Interviewer: The target is the cytotoxic translational repressor RelE, from a toxin-antitoxin system of Alphaproteobacteria.

Target sequence: MEYTLCFSKTSLKNLVKIFANKRKVILEKLEQLRLDPYKTNNNIKKLIGYDAYRLRVGDYRVIYKINQGRLEILVINIDVRGEVYK

Starting nanobody: EVQLVESGGGLVQPGGSLRLSCAASGFTFSDYFMSWVRQAPGKGLEWIGRIGALGTEDYNPSLKSLVTISRDNSKNTLYLQMNSLRAEDTATYYCARVNYYGISNPYGFDIWGQGTTVTVSS

Folding the sequences together gives this model.
């Protein structure tokens, strides 16, 4: 079964603000996620207490949900500034 | 001006191989996912596959063993390699730029080429 990748308005706004050289890496990792969303990946963590996951790409964090019944991956947010400065 | 121009089509014998090219101009080719689509005479569009900016490939399962998509970002060129061609592969072949900014269809296409025709005939 093939998943569809969807973006919230917030995630699209943040994505277009990321420099192209980093944005293309994020999009490539999201495509790899779409092709095999349950493959073991050290950069993915399930967010305890939420129905959501976090994918790390460099200094960026991608928060997403999987809707298995609709075969959809919804990208909820991309953290363009990160929390690492704290 | 954003343009995609396909080439390499023509007449080929059954069992033969052919490589199509798609020359891109007017945009930063290396930043975009790209796709191939075909249309046989009298038929609808058939998606062939997609290649990410950094090379992640996805294919129509019915065509996966017959085709390979590649790209050369230094030449702004997308390629489609086709092998073991059959009469049913006779079609106009289009390259297309994937629009990942679209809200409702992030893998839809916003720029299309004019197409190149492949005829498989003895």
């Amino acid at each position: 079964m093939e998943y569809t990748l969807c973006f919230s308005k917030t995630s699209l706004k943040n994505l277009v603000k990321i420099f192209a050289n980093k944005r293309k890496v994020i999009l490539e990792k999201l495509e790899q996620l779409r092709l095999d969303p349950y493959k073991t990946n050290n950069n993915i963590k399930k967010l305890i207490g939420y129905d959501a996951y976090r994918l790390r790409v460099g200094d960026y964090r991608v928060i997403y949900k999987i809707n298995q019944g609709r075969l959809e991956i919804l990208v909820i947010n991309i953290d363009v500034r990160g929390e690492v400065y704290k | 001006e954003v343009q995609l121009v396909e080439s390499g089509g023509g007449l080929v014998q059954p069992g033969g191989s052919l490589r199509l090219s798609c020359a891109a101009s007017g945009f930063t080719f290396s930043d975009y996912f790209m796709s191939w689509v075909r249309q046989a005479p009298g038929k609808g569009l058939e998606w062939i596959g997609r290649i990410g900016a950094l090379g992640t490939e996805d294919y129509n399962p019915s065509l996966k063993s017959l085709v390979t998509i590649s790209r050369d970002n230094s030449k702004n060129t997308l390629y489609l390699q086709m092998n073991s061609l059959r009469a049913e592969d006779t079609a106009t072949y289009y390259c297309a730029r994937v629009n990942y900014y679209g809200i409702s269809n992030p893998y839809g296409f916003d720029i299309w080429g004019q197409g190149t025709t492949v005829t498989v005939s003895s």

All structures and binding outcomes here are computed predictions, not measurements.

How does the first mutant, D58A with G102N, fare?

Designer: The binder's Asp58, in CDR2, forms a salt bridge with target Arg34 and rests on Leu35, but lies near the target's Glu2 and Glu31. Gly102, in CDR3, has no lasting contact. The mutant is predicted to bind better and becomes the best design so far. Ala58 only grazes the target and Asn102 makes no steady contact, so relief of charge repulsion may outweigh the lost salt bridge, though neither substitution is tested alone.

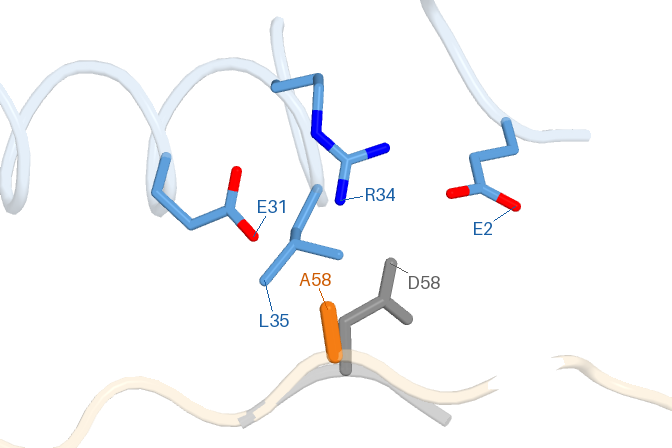
D58A, with the old side chain gray, the new one orange, and target Glu2, Glu31, Arg34 and Leu35 blue. These views use one predicted model apiece and draw its polar contacts as dashes; the text goes by what most predictions agree on, which may be fewer bonds.

Interviewer: What about adding A53L and L54K in CDR2?

Designer: Ala53 lies against target Lys24, and Leu54 against target Val25 and Glu28. Both hydrogen-bond to that glutamate through their backbones. This mutant ranks far lower, with no reliable modeled complex. Leucine may crowd position 53, and lysine may suit the nonpolar valine poorly.

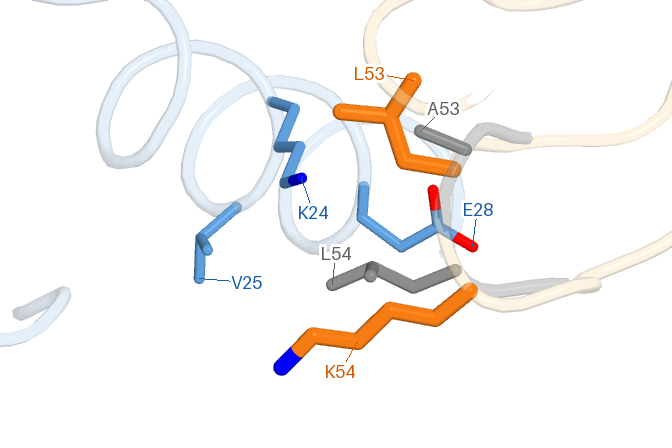
A53L and L54K in the earlier design's pose, beside target Lys24, Val25 and Glu28.

Interviewer: And L54N with Y101N?

Designer: Leu54 covers target Val25, while Tyr101 in CDR3 meets target Val16. The calculation strongly disfavors the pair and cannot place the binder with confidence. Small, polar asparagines probably cover these hydrophobic spots poorly.

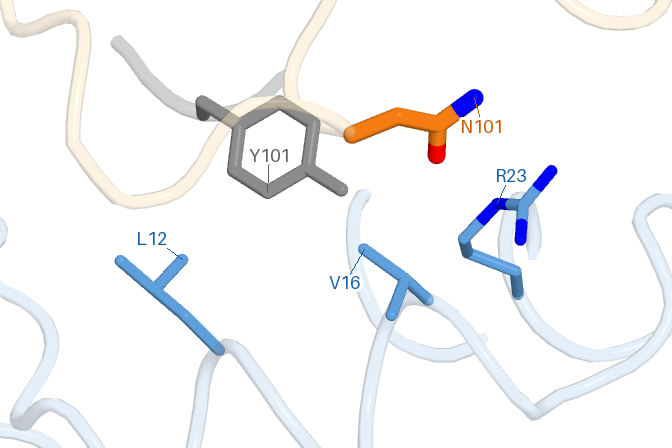
Y101N in the earlier design's pose, near target Leu12, Val16 and Arg23.

Interviewer: What happens with G52H and Y101S?

Designer: Gly52, in CDR2, just brushes target Glu28, and Tyr101 contacts target Val16. A much weaker binder is expected, and its position is uncertain. Histidine may not fit where glycine sits, while serine gives up the aromatic surface.

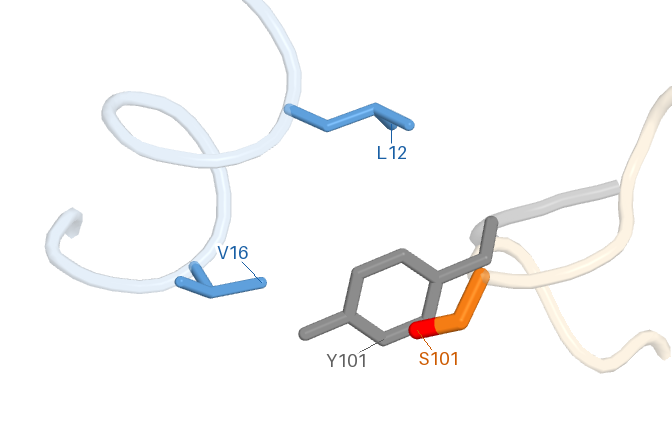
Y101S in the earlier design's pose, with target Leu12 and Val16.

Interviewer: How about D31Q with G52N?

Designer: Asp31, in CDR1, forms a salt bridge with target Lys24, and Gly52 sits by target Glu28. The mutant underperforms badly in silico, leaving no trustworthy contacts to inspect. Losing the charge pair, crowding position 52, or both could be responsible.

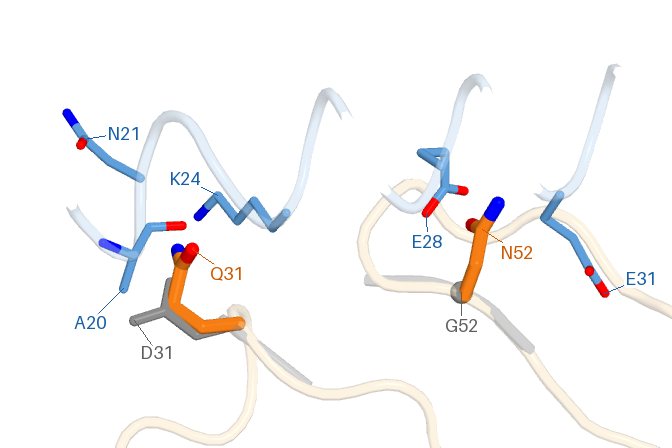
D31Q and G52N in the earlier design's pose, with target Ala20, Asn21, Lys24, Glu28 and Glu31.

Interviewer: What do A53G and L54M do?

Designer: They replace the side chains lying on target Lys24, Val25 and Glu28. Binding is predicted to be far worse, with no dependable arrangement. Glycine removes a methyl group and may loosen the loop, and methionine, though hydrophobic, lacks leucine's branched shape.

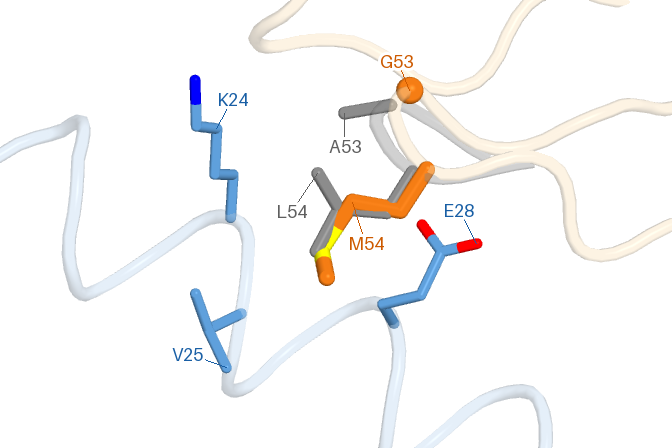
A53G and L54M beside target Lys24, Val25 and Glu28.

Interviewer: And L54Q with G55D?

Designer: The backbones of Leu54 and Gly55 both hydrogen-bond to target Glu28. This pair ranks far lower, and its placement is unresolved. Aspartate might repel that glutamate or strain the turn, while glutamine makes position 54 polar.

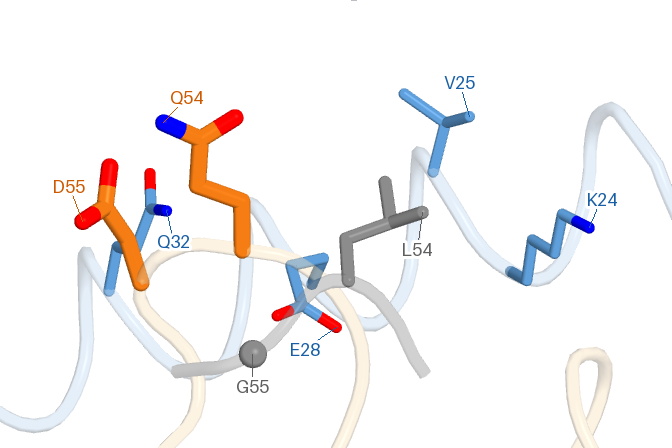
L54Q and G55D in the earlier design's pose, near target Lys24, Val25, Glu28 and Gln32.

Interviewer: What comes of S30K with S104T?

Designer: Ser30, in CDR1, skims target Lys24. Ser104, in CDR3, rests on target Leu5 and hydrogen-bonds to its backbone. The mutant ranks about the same, so the best design so far still carries only D58A and G102N. Lys30 remains marginal, and Thr104 leaves target Leu5 for a faint contact with Leu12. The contacts don't explain why that loss costs so little.

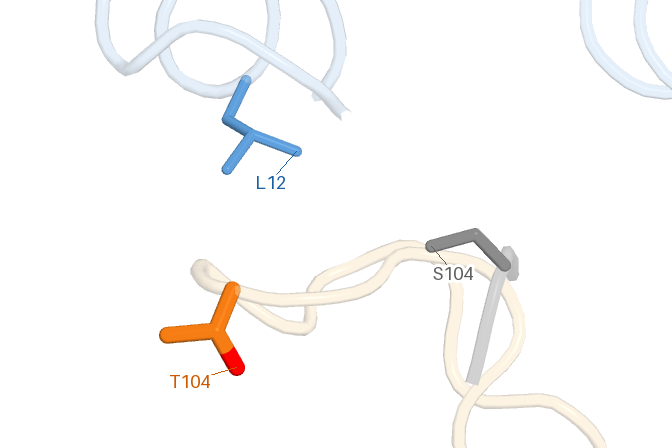
S104T near target Leu12, with the old binder laid onto the new pose.

Interviewer: And N99S with S104T?

Designer: Asn99, in CDR3, has no persistent target contact, and Ser104 sits on target Leu5. This mutant outperforms the best design so far in silico, and both substitutions are kept. Thr104 now lies against Leu5 and Phe7 on the target's strand. Elsewhere, Ala58 settles onto target Leu35 and Tyr100 leaves target Leu27. Ser99 still makes no steady contact, but since S104T brings no gain alongside S30K, serine may help indirectly by reshaping the loop.

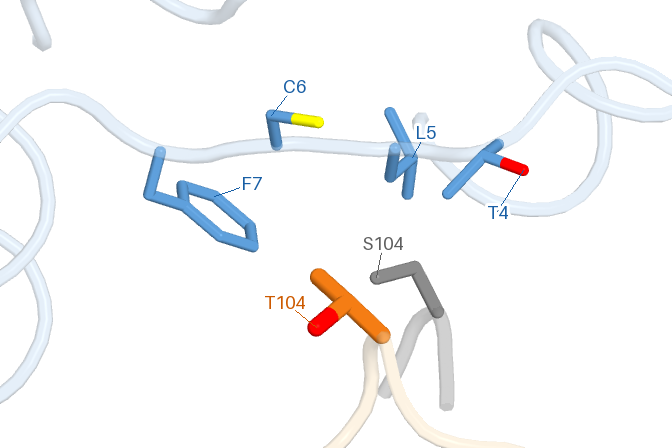
S104T beside target Thr4, Leu5, Cys6 and Phe7.

Interviewer: From there, what about S30W and G52Y?

Designer: Ser30 lightly touches target Lys24, as Gly52 does target Glu28. The pair is heavily disfavored by the calculation, with no convincing complex. Histidine, asparagine and tyrosine at 52 all accompany large drops, suggesting a lack of room, although each comes with another substitution.

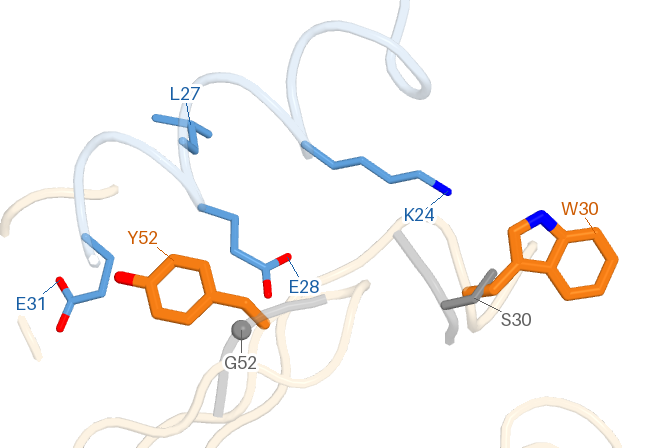
S30W and G52Y with target Lys24, Leu27, Glu28 and Glu31.

Interviewer: How does F33Y with L54E do?

Designer: Phe33, in CDR1, spans Leu27, Glu28 and Glu31 on the target's helix, and Leu54 meets target Val25 and Glu28. The mutant is expected to be a far weaker binder, and its orientation is unclear. The new glutamate may repel target Glu28, and tyrosine's hydroxyl may be hard to accommodate.

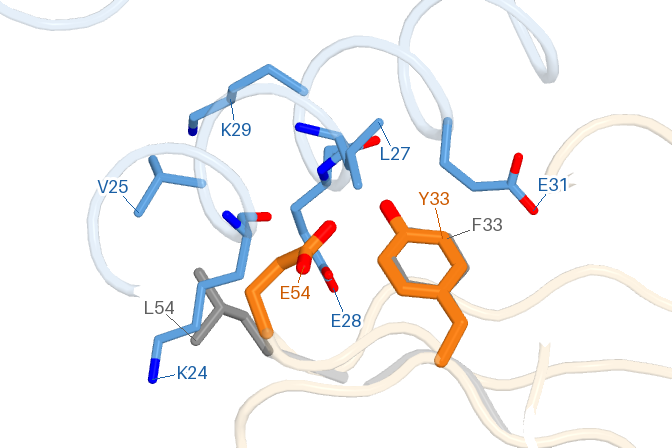
F33Y and L54E in the earlier design's pose, with target Val25, Leu27, Glu28 and Glu31.

Interviewer: What about T56S and E57T in CDR2?

Designer: Thr56 hydrogen-bonds to target Glu28 and Gln32 and nestles against them and Glu31. Glu57 only grazes target Leu35. The mutant ranks much lower and has no well-defined binding mode. Serine keeps the hydroxyl, so threonine's methyl group may matter, but E57T could also contribute.

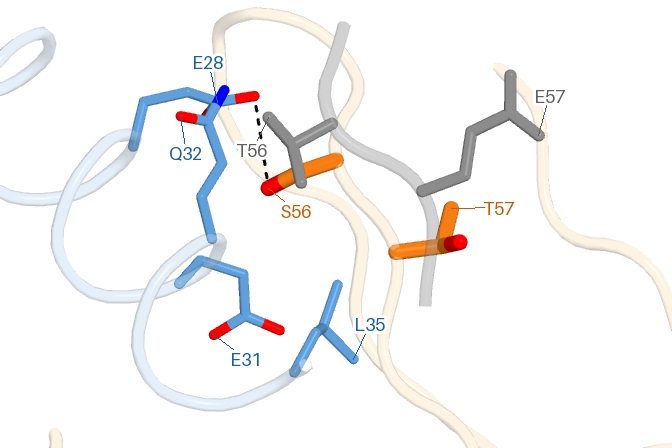
T56S and E57T near target Glu28, Glu31, Gln32 and Leu35.

Interviewer: And A53L with Y100L?

Designer: Ala53 touches target Lys24 and bonds to Glu28, while Tyr100 in CDR3 now leans on target Val16 and Arg23. This mutant is predicted to bind far worse, without a credible docked structure. Crowding at 53 is again plausible, alongside the loss of the ring at 100.

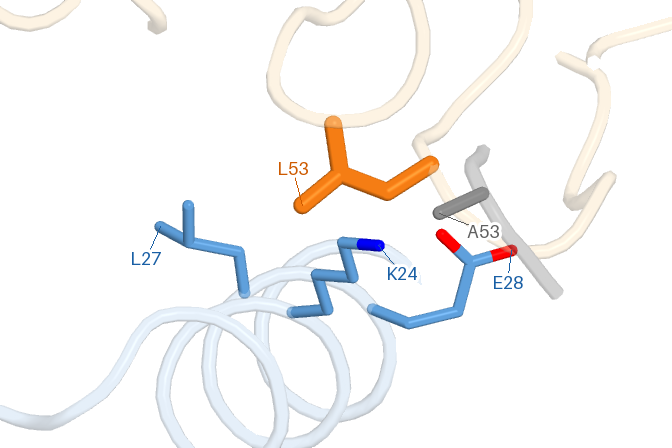
A53L beside target Lys24, Leu27 and Glu28.

Interviewer: What if Y100L comes with A53P?

Designer: The same contacts are at stake. The mutant ranks lower than the best design so far, though the drop is milder, so proline seems better tolerated at 53 than leucine. Pro53 still touches target Lys24 but, lacking a backbone NH, loses the hydrogen bond to target Glu28. Phe33 also slips off that glutamate, and Leu100 retains target Arg23 but not Val16. Any of these losses could contribute.

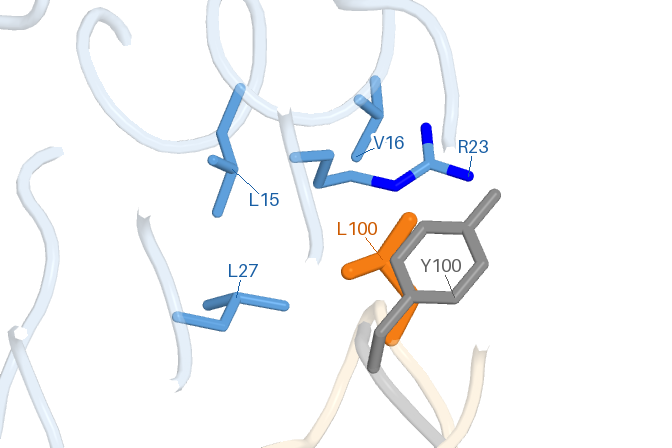
Y100L with target Leu15, Val16, Arg23 and Leu27.

Interviewer: How do F33N and R50Q fare?

Designer: Phe33 covers target Leu27, Glu28 and Glu31. Arg50, in CDR2, forms a salt bridge with target Glu31, though it sits near the like-charged target Arg34. The calculation strongly disfavors this mutant and gives no reliable geometry. Removing both the ring and the charge probably weakens the hold on the helix.

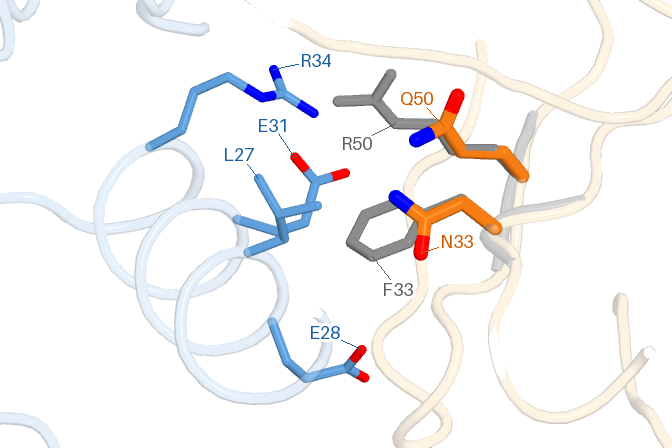
F33N and R50Q in the earlier design's pose, with target Leu27, Glu28, Glu31 and Arg34.

Interviewer: And F33K with R50H?

Designer: These replace the same ring and salt bridge. The mutant underperforms by a wide margin in silico, and its contacts cannot be trusted. Despite the nearby target glutamates, lysine may be a poor stand-in for a flat ring, and histidine is shorter than arginine and mostly neutral.

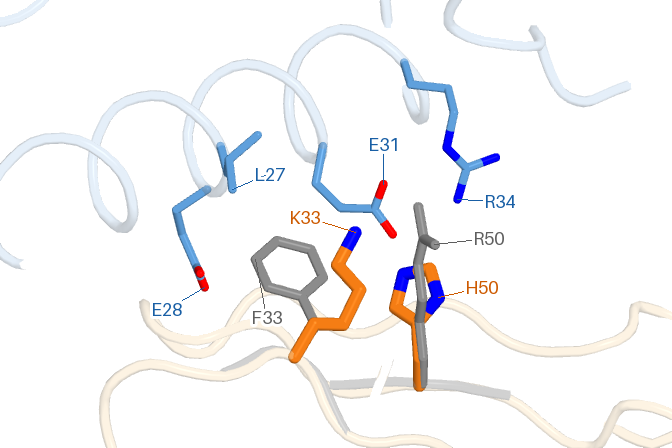
F33K and R50H in the earlier design's pose, with target Leu27, Glu28, Glu31 and Arg34.

Interviewer: What about A53L with E57T?

Designer: Ala53 sits against target Lys24, and Glu57 at the edge of target Leu35. A much weaker binder is expected, with no settled placement. Every mutant containing A53L falls sharply, which suggests a tight space without isolating the cause.

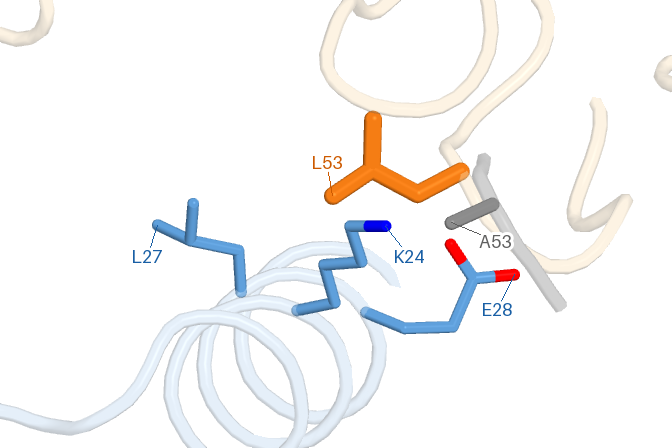
A53L near target Lys24, Leu27 and Glu28.

Interviewer: And Y100V with I103F, both in CDR3?

Designer: Tyr100 contacts target Val16 and Arg23, and Ile103 contacts target Phe7 and Leu27. The mutant is favored by the calculation and becomes the best design so far. Val100 lies against target Leu15 and Arg23, while Phe103 keeps isoleucine's partners and also reaches target Leu5. A smaller side chain at 100 and a larger one at 103 may fit this largely hydrophobic surface better, though their effects can't be separated.

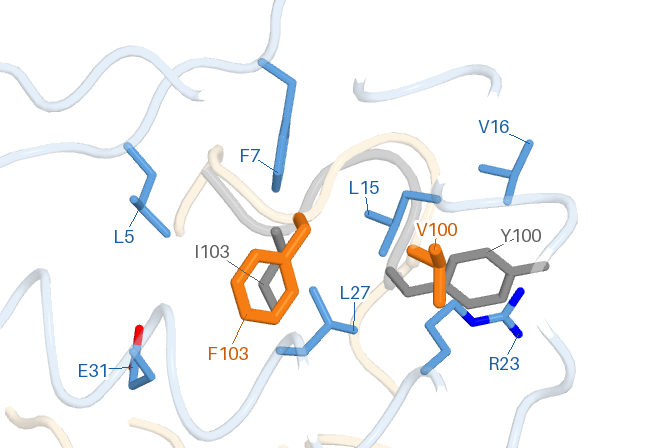
Y100V and I103F with target Leu5, Phe7, Leu15, Val16, Arg23 and Leu27.

Interviewer: Which design ranks highest overall?

Designer: The one carrying D58A, N99S, Y100V, G102N, I103F and S104T, which is predicted to bind far better than the start.

Final sequence: EVQLVESGGGLVQPGGSLRLSCAASGFTFSDYFMSWVRQAPGKGLEWIGRIGALGTEAYNPSLKSLVTISRDNSKNTLYLQMNSLRAEDTATYYCARVSVYNFTNPYGFDIWGQGTTVTVSS

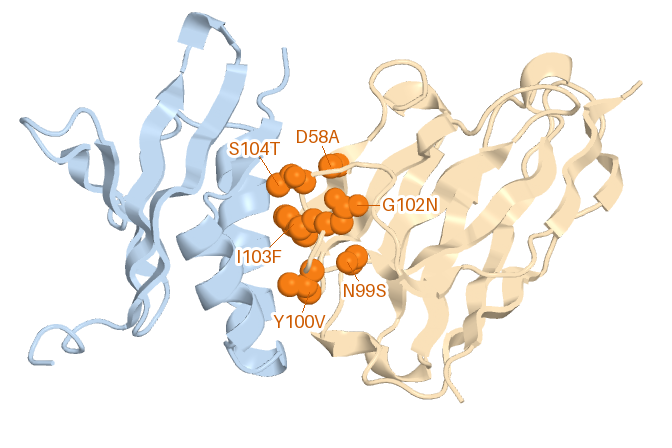
The whole final complex, with the target pale blue, the binder pale orange and side chains that differ from the start as orange spheres.

Interviewer: What does this target want from a binder?

Designer: The predictions favor a compact CDR2 whose backbone from 53 to 56 hydrogen-bonds to target Glu28, with glycine at 52 and 55, alanine at 53, leucine at 54 and threonine at 56. Around it, they favor aromatic Phe33 on the helix, acidic Asp31 opposite target Lys24, basic Arg50 opposite target Glu31, and a small neutral residue at 58.

In CDR3 they favor nonpolar contact: Val100 on target Leu15, Tyr101 on target Val16, and Phe103 and Thr104 on target Leu5 and Phe7, perhaps supported by Ser99.

They disfavor mutants that add bulk at 52 or 53, put polar or charged side chains at 54, or remove the rings at 33 or 101. Because the substitutions come in pairs, each preference at a single position remains an inference.